# Side-chain swaps in a nanobody against a Marinicauda response regulator

A loop aspartate stood out as the only acidic residue in the target site, a patch of loops, helix segments and strand on a response regulator from Marinicauda. The binder was a nanobody (VHH). All structures and binding effects described here were computed, and none was measured.

Target sequence: MPRSRPTVLVVEDDAIIALDMKSMLEQCGCVVMGPASSIERALTLLESETPDAGVLDINLREERIWPVARALHERGTPFVLASGYSRVEVDPAFQSAPLLSKPVLISDIRRGLARIGILKDGG

Starting nanobody: EVQLVESGGGLVQPGGSLRLSCVGSGRIGPTINSGWYRQAPGQEPEFLARITGGGSTKYADSVKGRFTISRDLAKSTVYLQMDYLKPEDTAVYYCNANPVATWEAAWGQGTQVTVSS

Predicted starting complex, target first:
Amino acid sequence: MPRSRPTVLVVEDDAIIALDMKSMLEQCGCVVMGPASSIERALTLLESETPDAGVLDINLREERIWPVARALHERGTPFVLASGYSRVEVDPAFQSAPLLSKPVLISDIRRGLARIGILKDGG
Amino acid sequence: EVQLVESGGGLVQPGGSLRLSCVGSGRIGPTINSGWYRQAPGQEPEFLARITGGGSTKYADSVKGRFTISRDLAKSTVYLQMDYLKPEDTAVYYCNANPVATWEAAWGQGTQVTVSS
């Protein structure tokens, strides 16, 4: 019987970090959507497919992730946020979403995705 | 802390139907989504169905057309109607929900469904 593999949108503007994130998610059994390096690219991807979850870098060069976060939330898609800053303002609508500190480890991803119900440990 | 309780599992003949219920303890509030998963012995958990806060649904291909997810917001209950059951549907069925207030998914303890002659 084929097993379900959650699809996860990655939004990260640093190409090296994005590839590392993709590799970690694939090791967790996920299918990666993207990675997208910009809000515009991420929103374009969402026009054709809705992922099961997101891993979203809050700061994308000179932009913030919130248009993508709102689009995912409206679709019922939960997400994990990531940031490299010691202090970061999170949109009040998403204050409860998990926030991971960079550098992000595979164990952080497993815990974040498990918390939001995307990965389930075998018990 | 929110806890979920599944019910409605049991033994059924091939071709039969069951309706599973998932009830939240206390006031769970609005959810980002709620869903159903199953796990057979020796296998990884399998996604089956999801319903969003706005009412949109998604199904795994393996159950599309046979299973229907629905909810009763007043009772804080999510249902899985399972029709045309097959022996390969035998598994422990789990529900989950992701409350908007906490973003922490709650899981039930599971209910056994056995499809056998």
């Amino acid at each position: 019987m084929p097993r379900s593999r959650p699809t996860v949108l990655v939004v990260e503007d640093d190409a090296i970090i994005a590839l590392d994130m993709k590799s970690m998610l694939e090791q967790c059994g996920c299918v990666v959507m993207g990675p997208a390096s910009s809000i515009e690219r991420a929103l374009t991807l969402l026009e054709s497919e809705t992922p099961d979850a997101g891993v979203l870098d809050i700061n994308l060069r000179e932009e913030r992730i919130w248009p993508v976060a709102r689009a995912l939330h409206e679709r019922g898609t939960p997400f994990v946020l990531a940031s490299g800053y010691s202090r970061v303002e999170v949109d009040p609508a998403f204050q409860s979403a998990p926030l991971l500190s960079k550098p992000v480890l595979i164990s952080d991803i497993r815990r974040g995705l498990a918390r939001i119900g995307i990965l389930k440990d075998g018990g | 802390e929110v806890q979920l309780v599944e019910s409605g599992g049991g033994l059924v003949q091939p071709g039969g139907s069951l309706r599973l219920s998932c009830v939240g303890s206390g006031r769970i509030g609005p959810t980002i989504n709620s869903g159903w998963y199953r796990q057979a012995p020796g296998q990884e958990p399998e996604f089956l169905a999801r319903i969003t806060g706005g009412g949109s649904t998604k199904y795994a291909d393996s159950v599309k057309g046979r299973f229907t997810i629905s909810r009763d917001l007043a009772k804080s209950t999510v249902y899985l109607q399972m029709d045309y059951l097959k022996p390969e549907d035998t598994a422990v069925y789990y529900c989950n929900a992701n409350p908007v207030a906490t973003w922490e998914a709650a899981w039930g303890q599971g209910t056994q469904v056995t499809v056998s002659s």

Numbering is sequential along each chain. In the starting design, the binder's R50 and K58 formed salt bridges with that aspartate, D52. CDR1 lay against target G76 and P78, while CDR3 hydrogen-bonded to target S96, R115 and I116 and set its W103 against target P78, F79, F94, S96 and A97.

## T102->E

This CDR3 swap was predicted to diminish binding sharply. The backbone of T102 had hydrogen-bonded to target R115, but with glutamate the nanobody could not be placed reliably on the target. A nearby arginine was evidently not enough to make an acid suitable here.

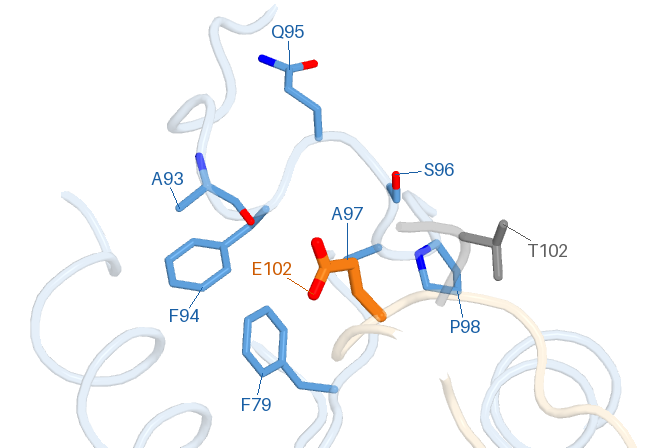
T102->E is overlaid on the earlier pose, with the old side chain gray, the new one orange and target residues, including F94, Q95 and S96, blue. Throughout, dashed lines are the polar contacts of just the one model drawn; the text goes by what most predictions agree on, which may be fewer bonds.

## V100->I + A105->P

Together, these CDR3 swaps were predicted to be very harmful. V100 had only grazed target H73 and S96, whereas A105 had rested on target I116 and shared a backbone-to-backbone hydrogen bond with R115. No dependable complex emerged. Proline lacks an amide hydrogen and restricts the backbone, so it may have disrupted that pairing.

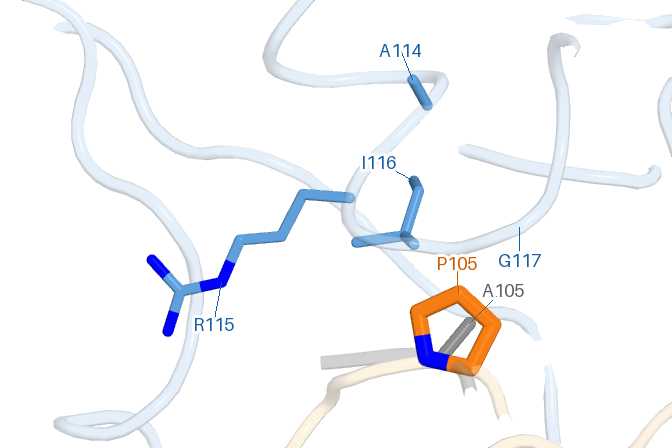
A105->P is shown beside target A114, R115, I116 and G117.

## K58->R + T102->N

Swapping K58 in CDR2 and T102 in CDR3 was predicted to diminish binding greatly. The original residues had supplied a salt bridge to target D52 and a backbone hydrogen bond to target R115, respectively. Although charge and polarity were conserved, the binding arrangement became uncertain, and the old contacts did not explain why.

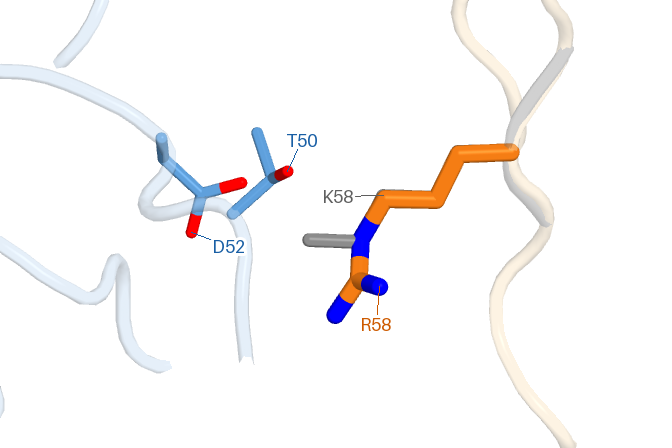
K58->R is laid onto the earlier pose near target T50 and D52.

## V100->Y

Tyrosine at this CDR3 position was predicted to be highly harmful. Valine had made only glancing contact with target H73 and S96, and the new design had no trustworthy fit. The large ring may have been difficult to accommodate there.

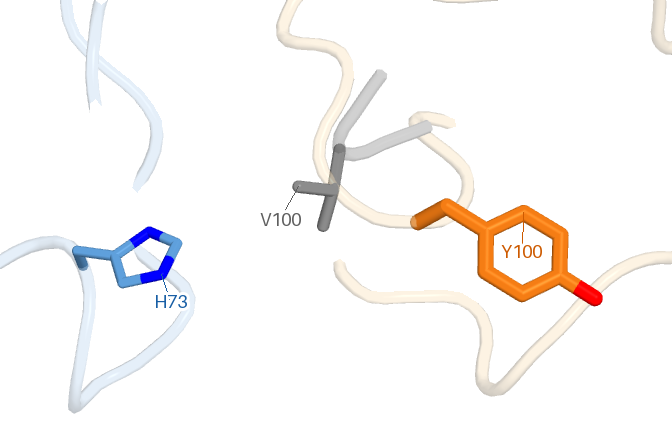
V100->Y appears with target H73.

## A101->G

Removing this CDR3 methyl group was predicted to diminish binding severely. A101 had hydrogen-bonded through its backbone to target S96. Glycine can make the same bond, so the failure to find a convincing complex may have reflected added loop flexibility in this design.

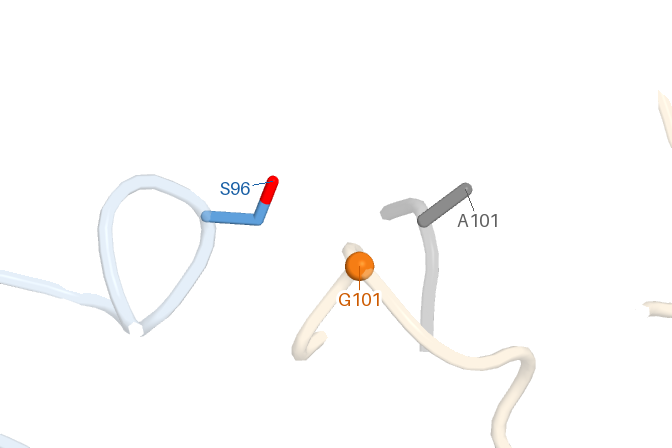
A101->G is superimposed on the earlier pose beside target S96.

## N96->M + A105->T

This pair of CDR3 swaps was predicted to do substantial harm. Binder N96 had brushed target G117, and A105 had paired with the backbone of target R115 while leaning on I116. New contacts could not be assigned with confidence. Branched threonine might have crowded the pairing, but its effect was not separable from that of methionine.

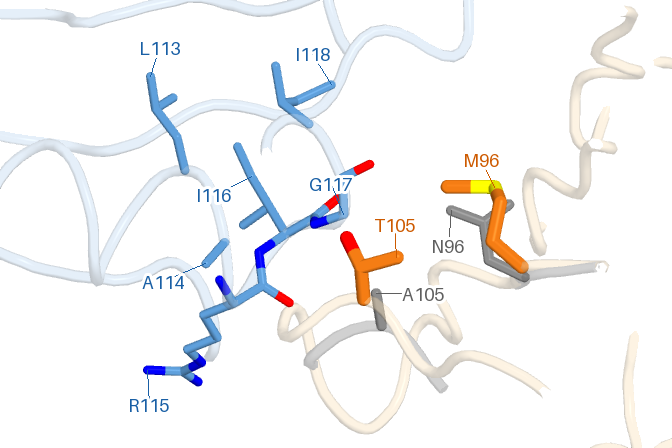
N96->M + A105->T is shown along target residues L113 to I118.

## A105->P

On its own, proline at this CDR3 position was predicted to be very harmful. Again there was no reliable complex, consistent with disruption of the backbone bond between A105 and target R115. Proline was therefore sufficient to account for the earlier result of V100->I + A105->P, leaving the effect of isoleucine unknown.

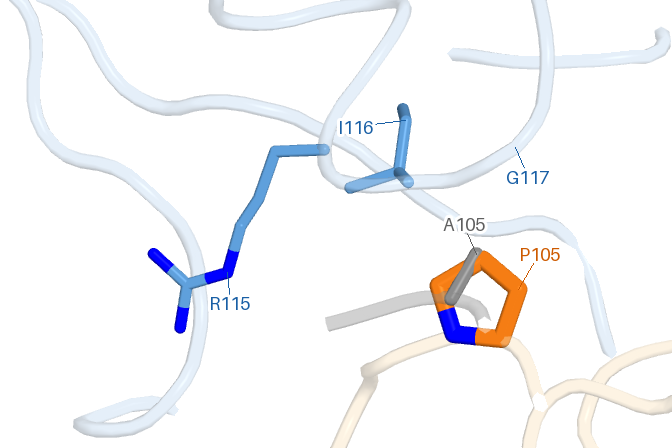
A105->P appears next to target R115, I116 and G117.

## N98->F + W103->L

These CDR3 swaps were predicted to diminish binding markedly. Binder N98 had hydrogen-bonded to the backbone of target I116, and W103 had covered the patch around target P78, F79 and A97. The design found no credible placement. Leucine probably could not replace the broad tryptophan ring, though phenylalanine may also have fitted poorly.

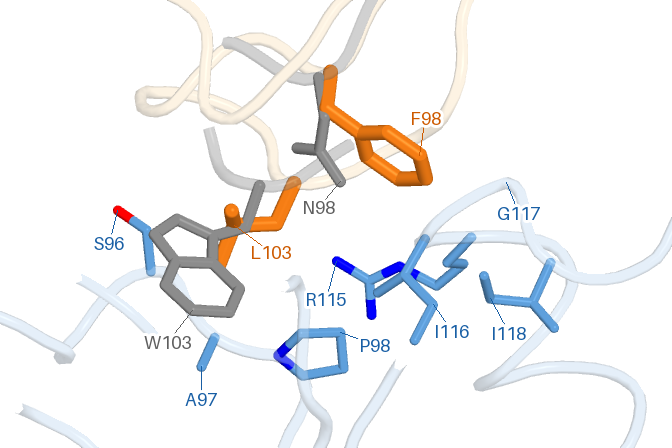
N98->F + W103->L is drawn with target S96 to P98 and R115 to I118.

## R50->L

Leucine at this CDR2 position was predicted to be severely harmful. It removed the positive charge that had paired with target D52, and the nanobody's position became uncertain. This suggested that the salt bridge from binder K58 could not compensate.

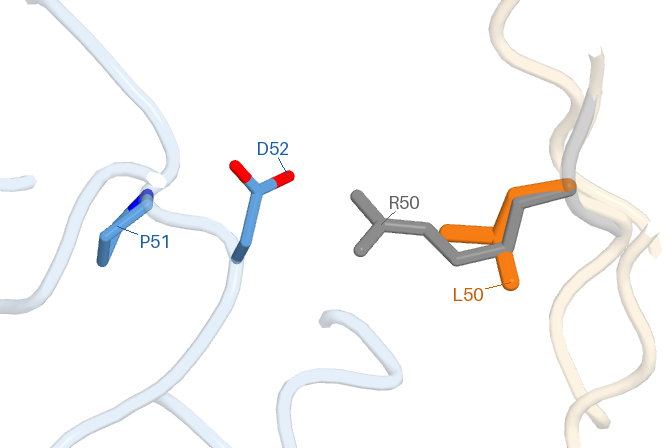
R50->L is overlaid on the earlier pose near target P51 and D52.

## N33->F + V100->E

These swaps, in CDR1 and CDR3 respectively, were predicted to boost binding. N33 had hydrogen-bonded to the backbone of target G76, whereas F33 lay against target P78, G117 and I118, a largely nonpolar surface suited to an aromatic ring. E100 replaced valine's marginal contacts with packing and a hydrogen bond to target H73, whose ring can donate to a carboxylate.

Binder A105 lost its packing on target I116. Either swap or both could have produced the net gain, and both were carried forward in the best design so far.

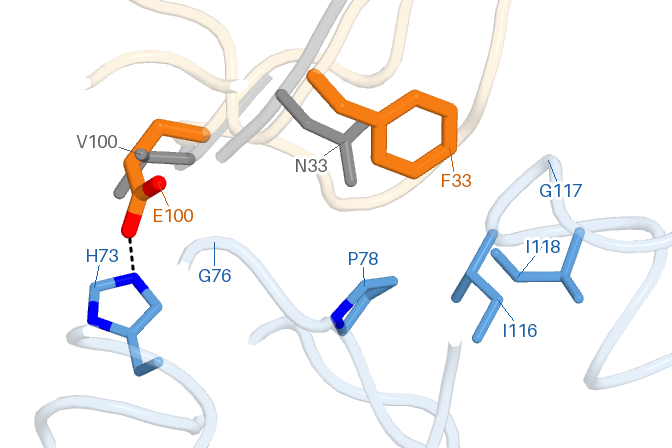
N33->F + V100->E is shown with target residues including H73, G76, P78 and I118.

## I32->V + E100->R

Relative to the new best design so far, this CDR1 and CDR3 pair was predicted to diminish binding steeply. I32 had rested on target G76 and P78, and E100 had bonded to target H73. No well-defined complex remained. The shorter side chain at 32, the reversed charge at 100 or both may have been responsible.

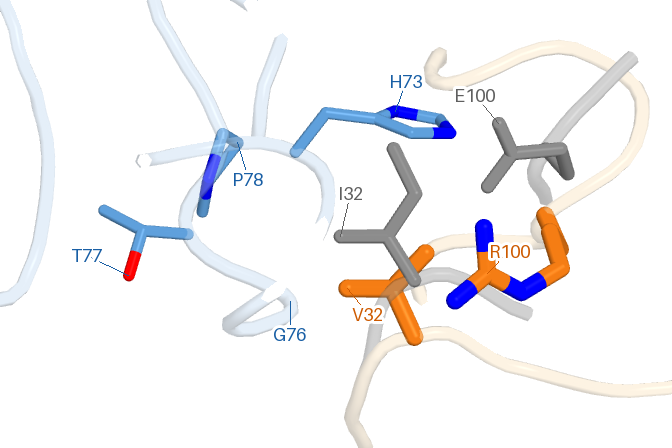
I32->V + E100->R appears with target H73, G76, T77 and P78.

## E104->Q

Exchanging this CDR3 acid for its amide was predicted to be helpful. E104 had lain against target R115 without forming a salt bridge. Q104 scarcely reached that arginine, but neighboring binder W103 gained a backbone hydrogen bond to it. A small adjustment of the loop may thus have traded side-chain packing for better backbone contact. Q104 joined F33 and E100 in the best design so far.

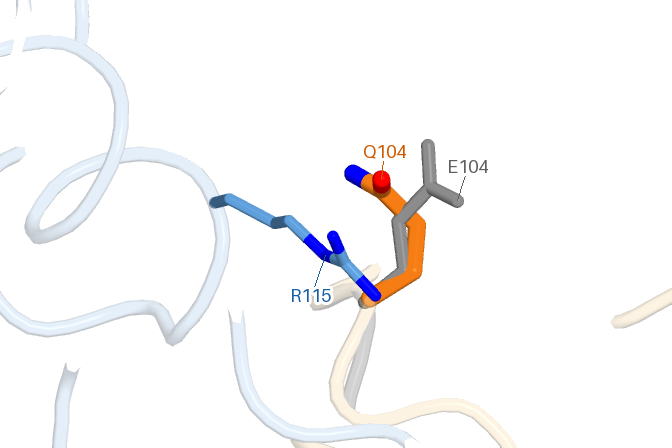
E104->Q is shown beside target R115.

## F33->T + W103->Y

Changing these aromatic residues in CDR1 and CDR3 was predicted to be very harmful. F33 had covered target P78, G117 and I118, while W103 had contacted target P78, F79, S96 and A97 and bonded to R115. The design could not be positioned with confidence. Both swaps reduced the nonpolar surface available around target P78, a plausible cause that could not be pinned on either alone.

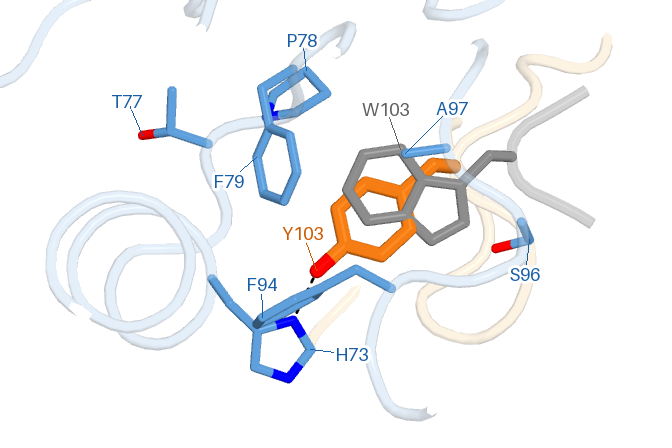
W103->Y is drawn among target residues including P78, F79, F94 and A97.

## N98->L

Leucine at this CDR3 position was predicted to boost binding. Asparagine had packed against target I116 and hydrogen-bonded to its backbone. Leucine gave up the bond but kept the packing and also reached target P78, which binder I32 ceased to contact. Nonpolar packing between proline and isoleucine apparently outweighed the lost bond, and L98 was kept in the best design so far.

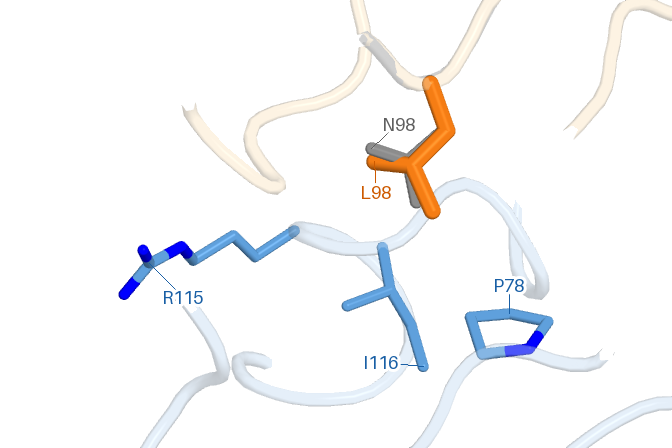
N98->L appears with target P78, R115 and I116.

## A101->G

In the best design so far, this CDR3 swap was predicted to be harmless, leaving binding about unchanged. Glycine preserved alanine's backbone hydrogen bond to target S96. The same swap had been very harmful in the starting design, so the intervening changes may have made the interface more tolerant of flexibility. With no gain, A101 was retained.

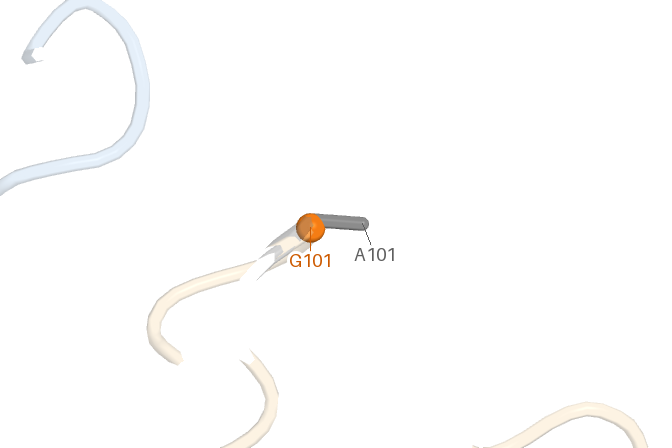
A101->G is shown alone, with no target residue close enough to be drawn.

## W103->F

A smaller aromatic ring at this CDR3 position was predicted to diminish binding greatly. Phenylalanine kept the backbone bond to target R115 and the packing on target F79, S96 and A97, but touched target P98 in place of P78. The contact change was modest for so large an effect, suggesting that tryptophan's breadth and reach to P78 mattered.

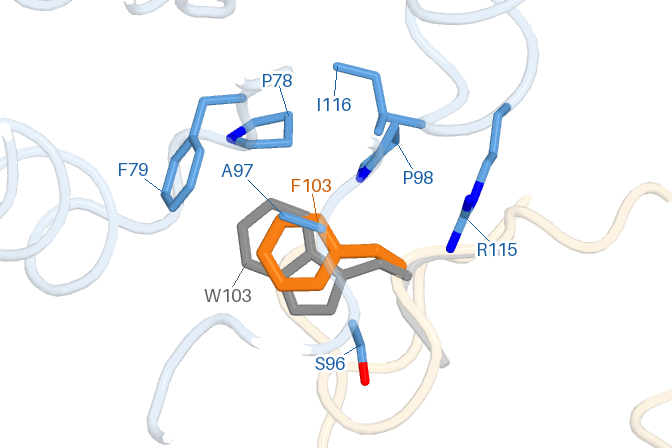
W103->F is shown among target residues including P78, F79, S96, A97 and P98.

## L98->I + T102->E

These CDR3 swaps were together predicted to be highly harmful. Isoleucine stayed on target I116 but exchanged P78 for G117. E102 lost the backbone bond to target R115 and only skimmed S96. Elsewhere, binder framework residue Y37 lost its hydrogen bond to the backbone of target I118.

New packing by binder I32 on target P78, and by W103 on target H73 and I116, did not compensate. The earlier result for T102->E alone made glutamate a likely contributor, although the effect of isoleucine was not isolated.

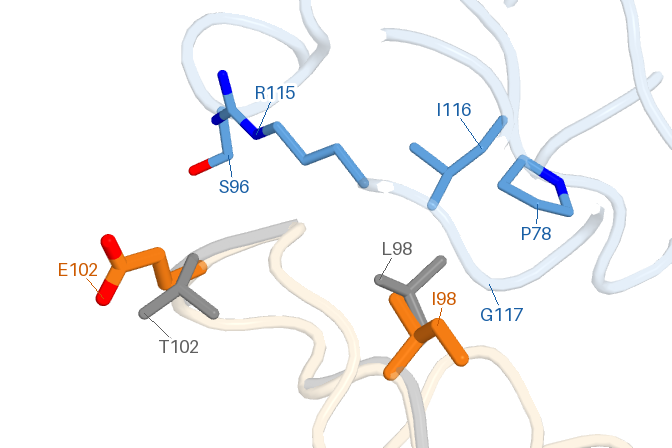
L98->I + T102->E is drawn with target P78, S96, R115, I116 and G117.

## The best design: N33->F + N98->L + V100->E + E104->Q

Together, the retained swaps were predicted to boost binding greatly over the starting nanobody, and the interface was modelled with confidence.

Final nanobody: EVQLVESGGGLVQPGGSLRLSCVGSGRIGPTIFSGWYRQAPGQEPEFLARITGGGSTKYADSVKGRFTISRDLAKSTVYLQMDYLKPEDTAVYYCNALPEATWQAAWGQGTQVTVSS

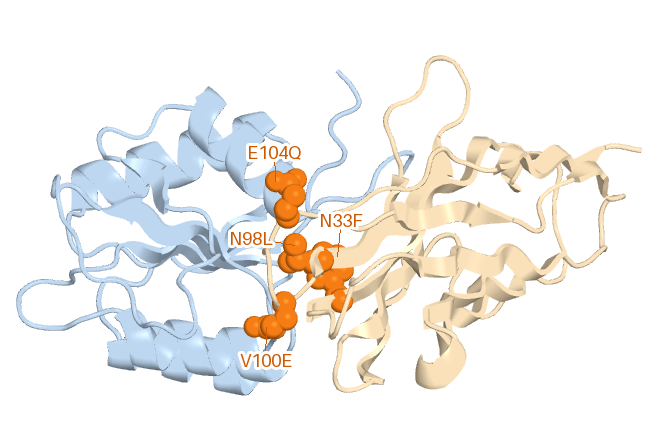
The whole final complex is shown with the target pale blue, the binder pale orange and the side chains that differ from the start as orange spheres.

## What the target favored in a binder

The predictions favored nonpolar side chains gathered around target P78: tryptophan at binder position 103, leucine at 98 and phenylalanine at 33. They also favored glutamate at 100 facing target H73, although F33 and E100 were only introduced together. Target D52 was best served by binder R50 and K58, with the clearer evidence for R50.

Near target R115, the predictions favored backbone hydrogen bonds from binder T102, W103 and A105, with neutral glutamine preferred to glutamate at 104. Framework residues completed the modelled interface, with Y37 bonding to the backbone of target G117 and I118 and W107 resting on target G117 and K120, but these were never varied.

The swaps to avoid, each predicted to be very harmful alone, were phenylalanine at 103, proline at 105, glutamate at 102, tyrosine at 100 and leucine at 50. Alanine was the safer choice at 101, where glycine was tolerated only after the surrounding interface had improved.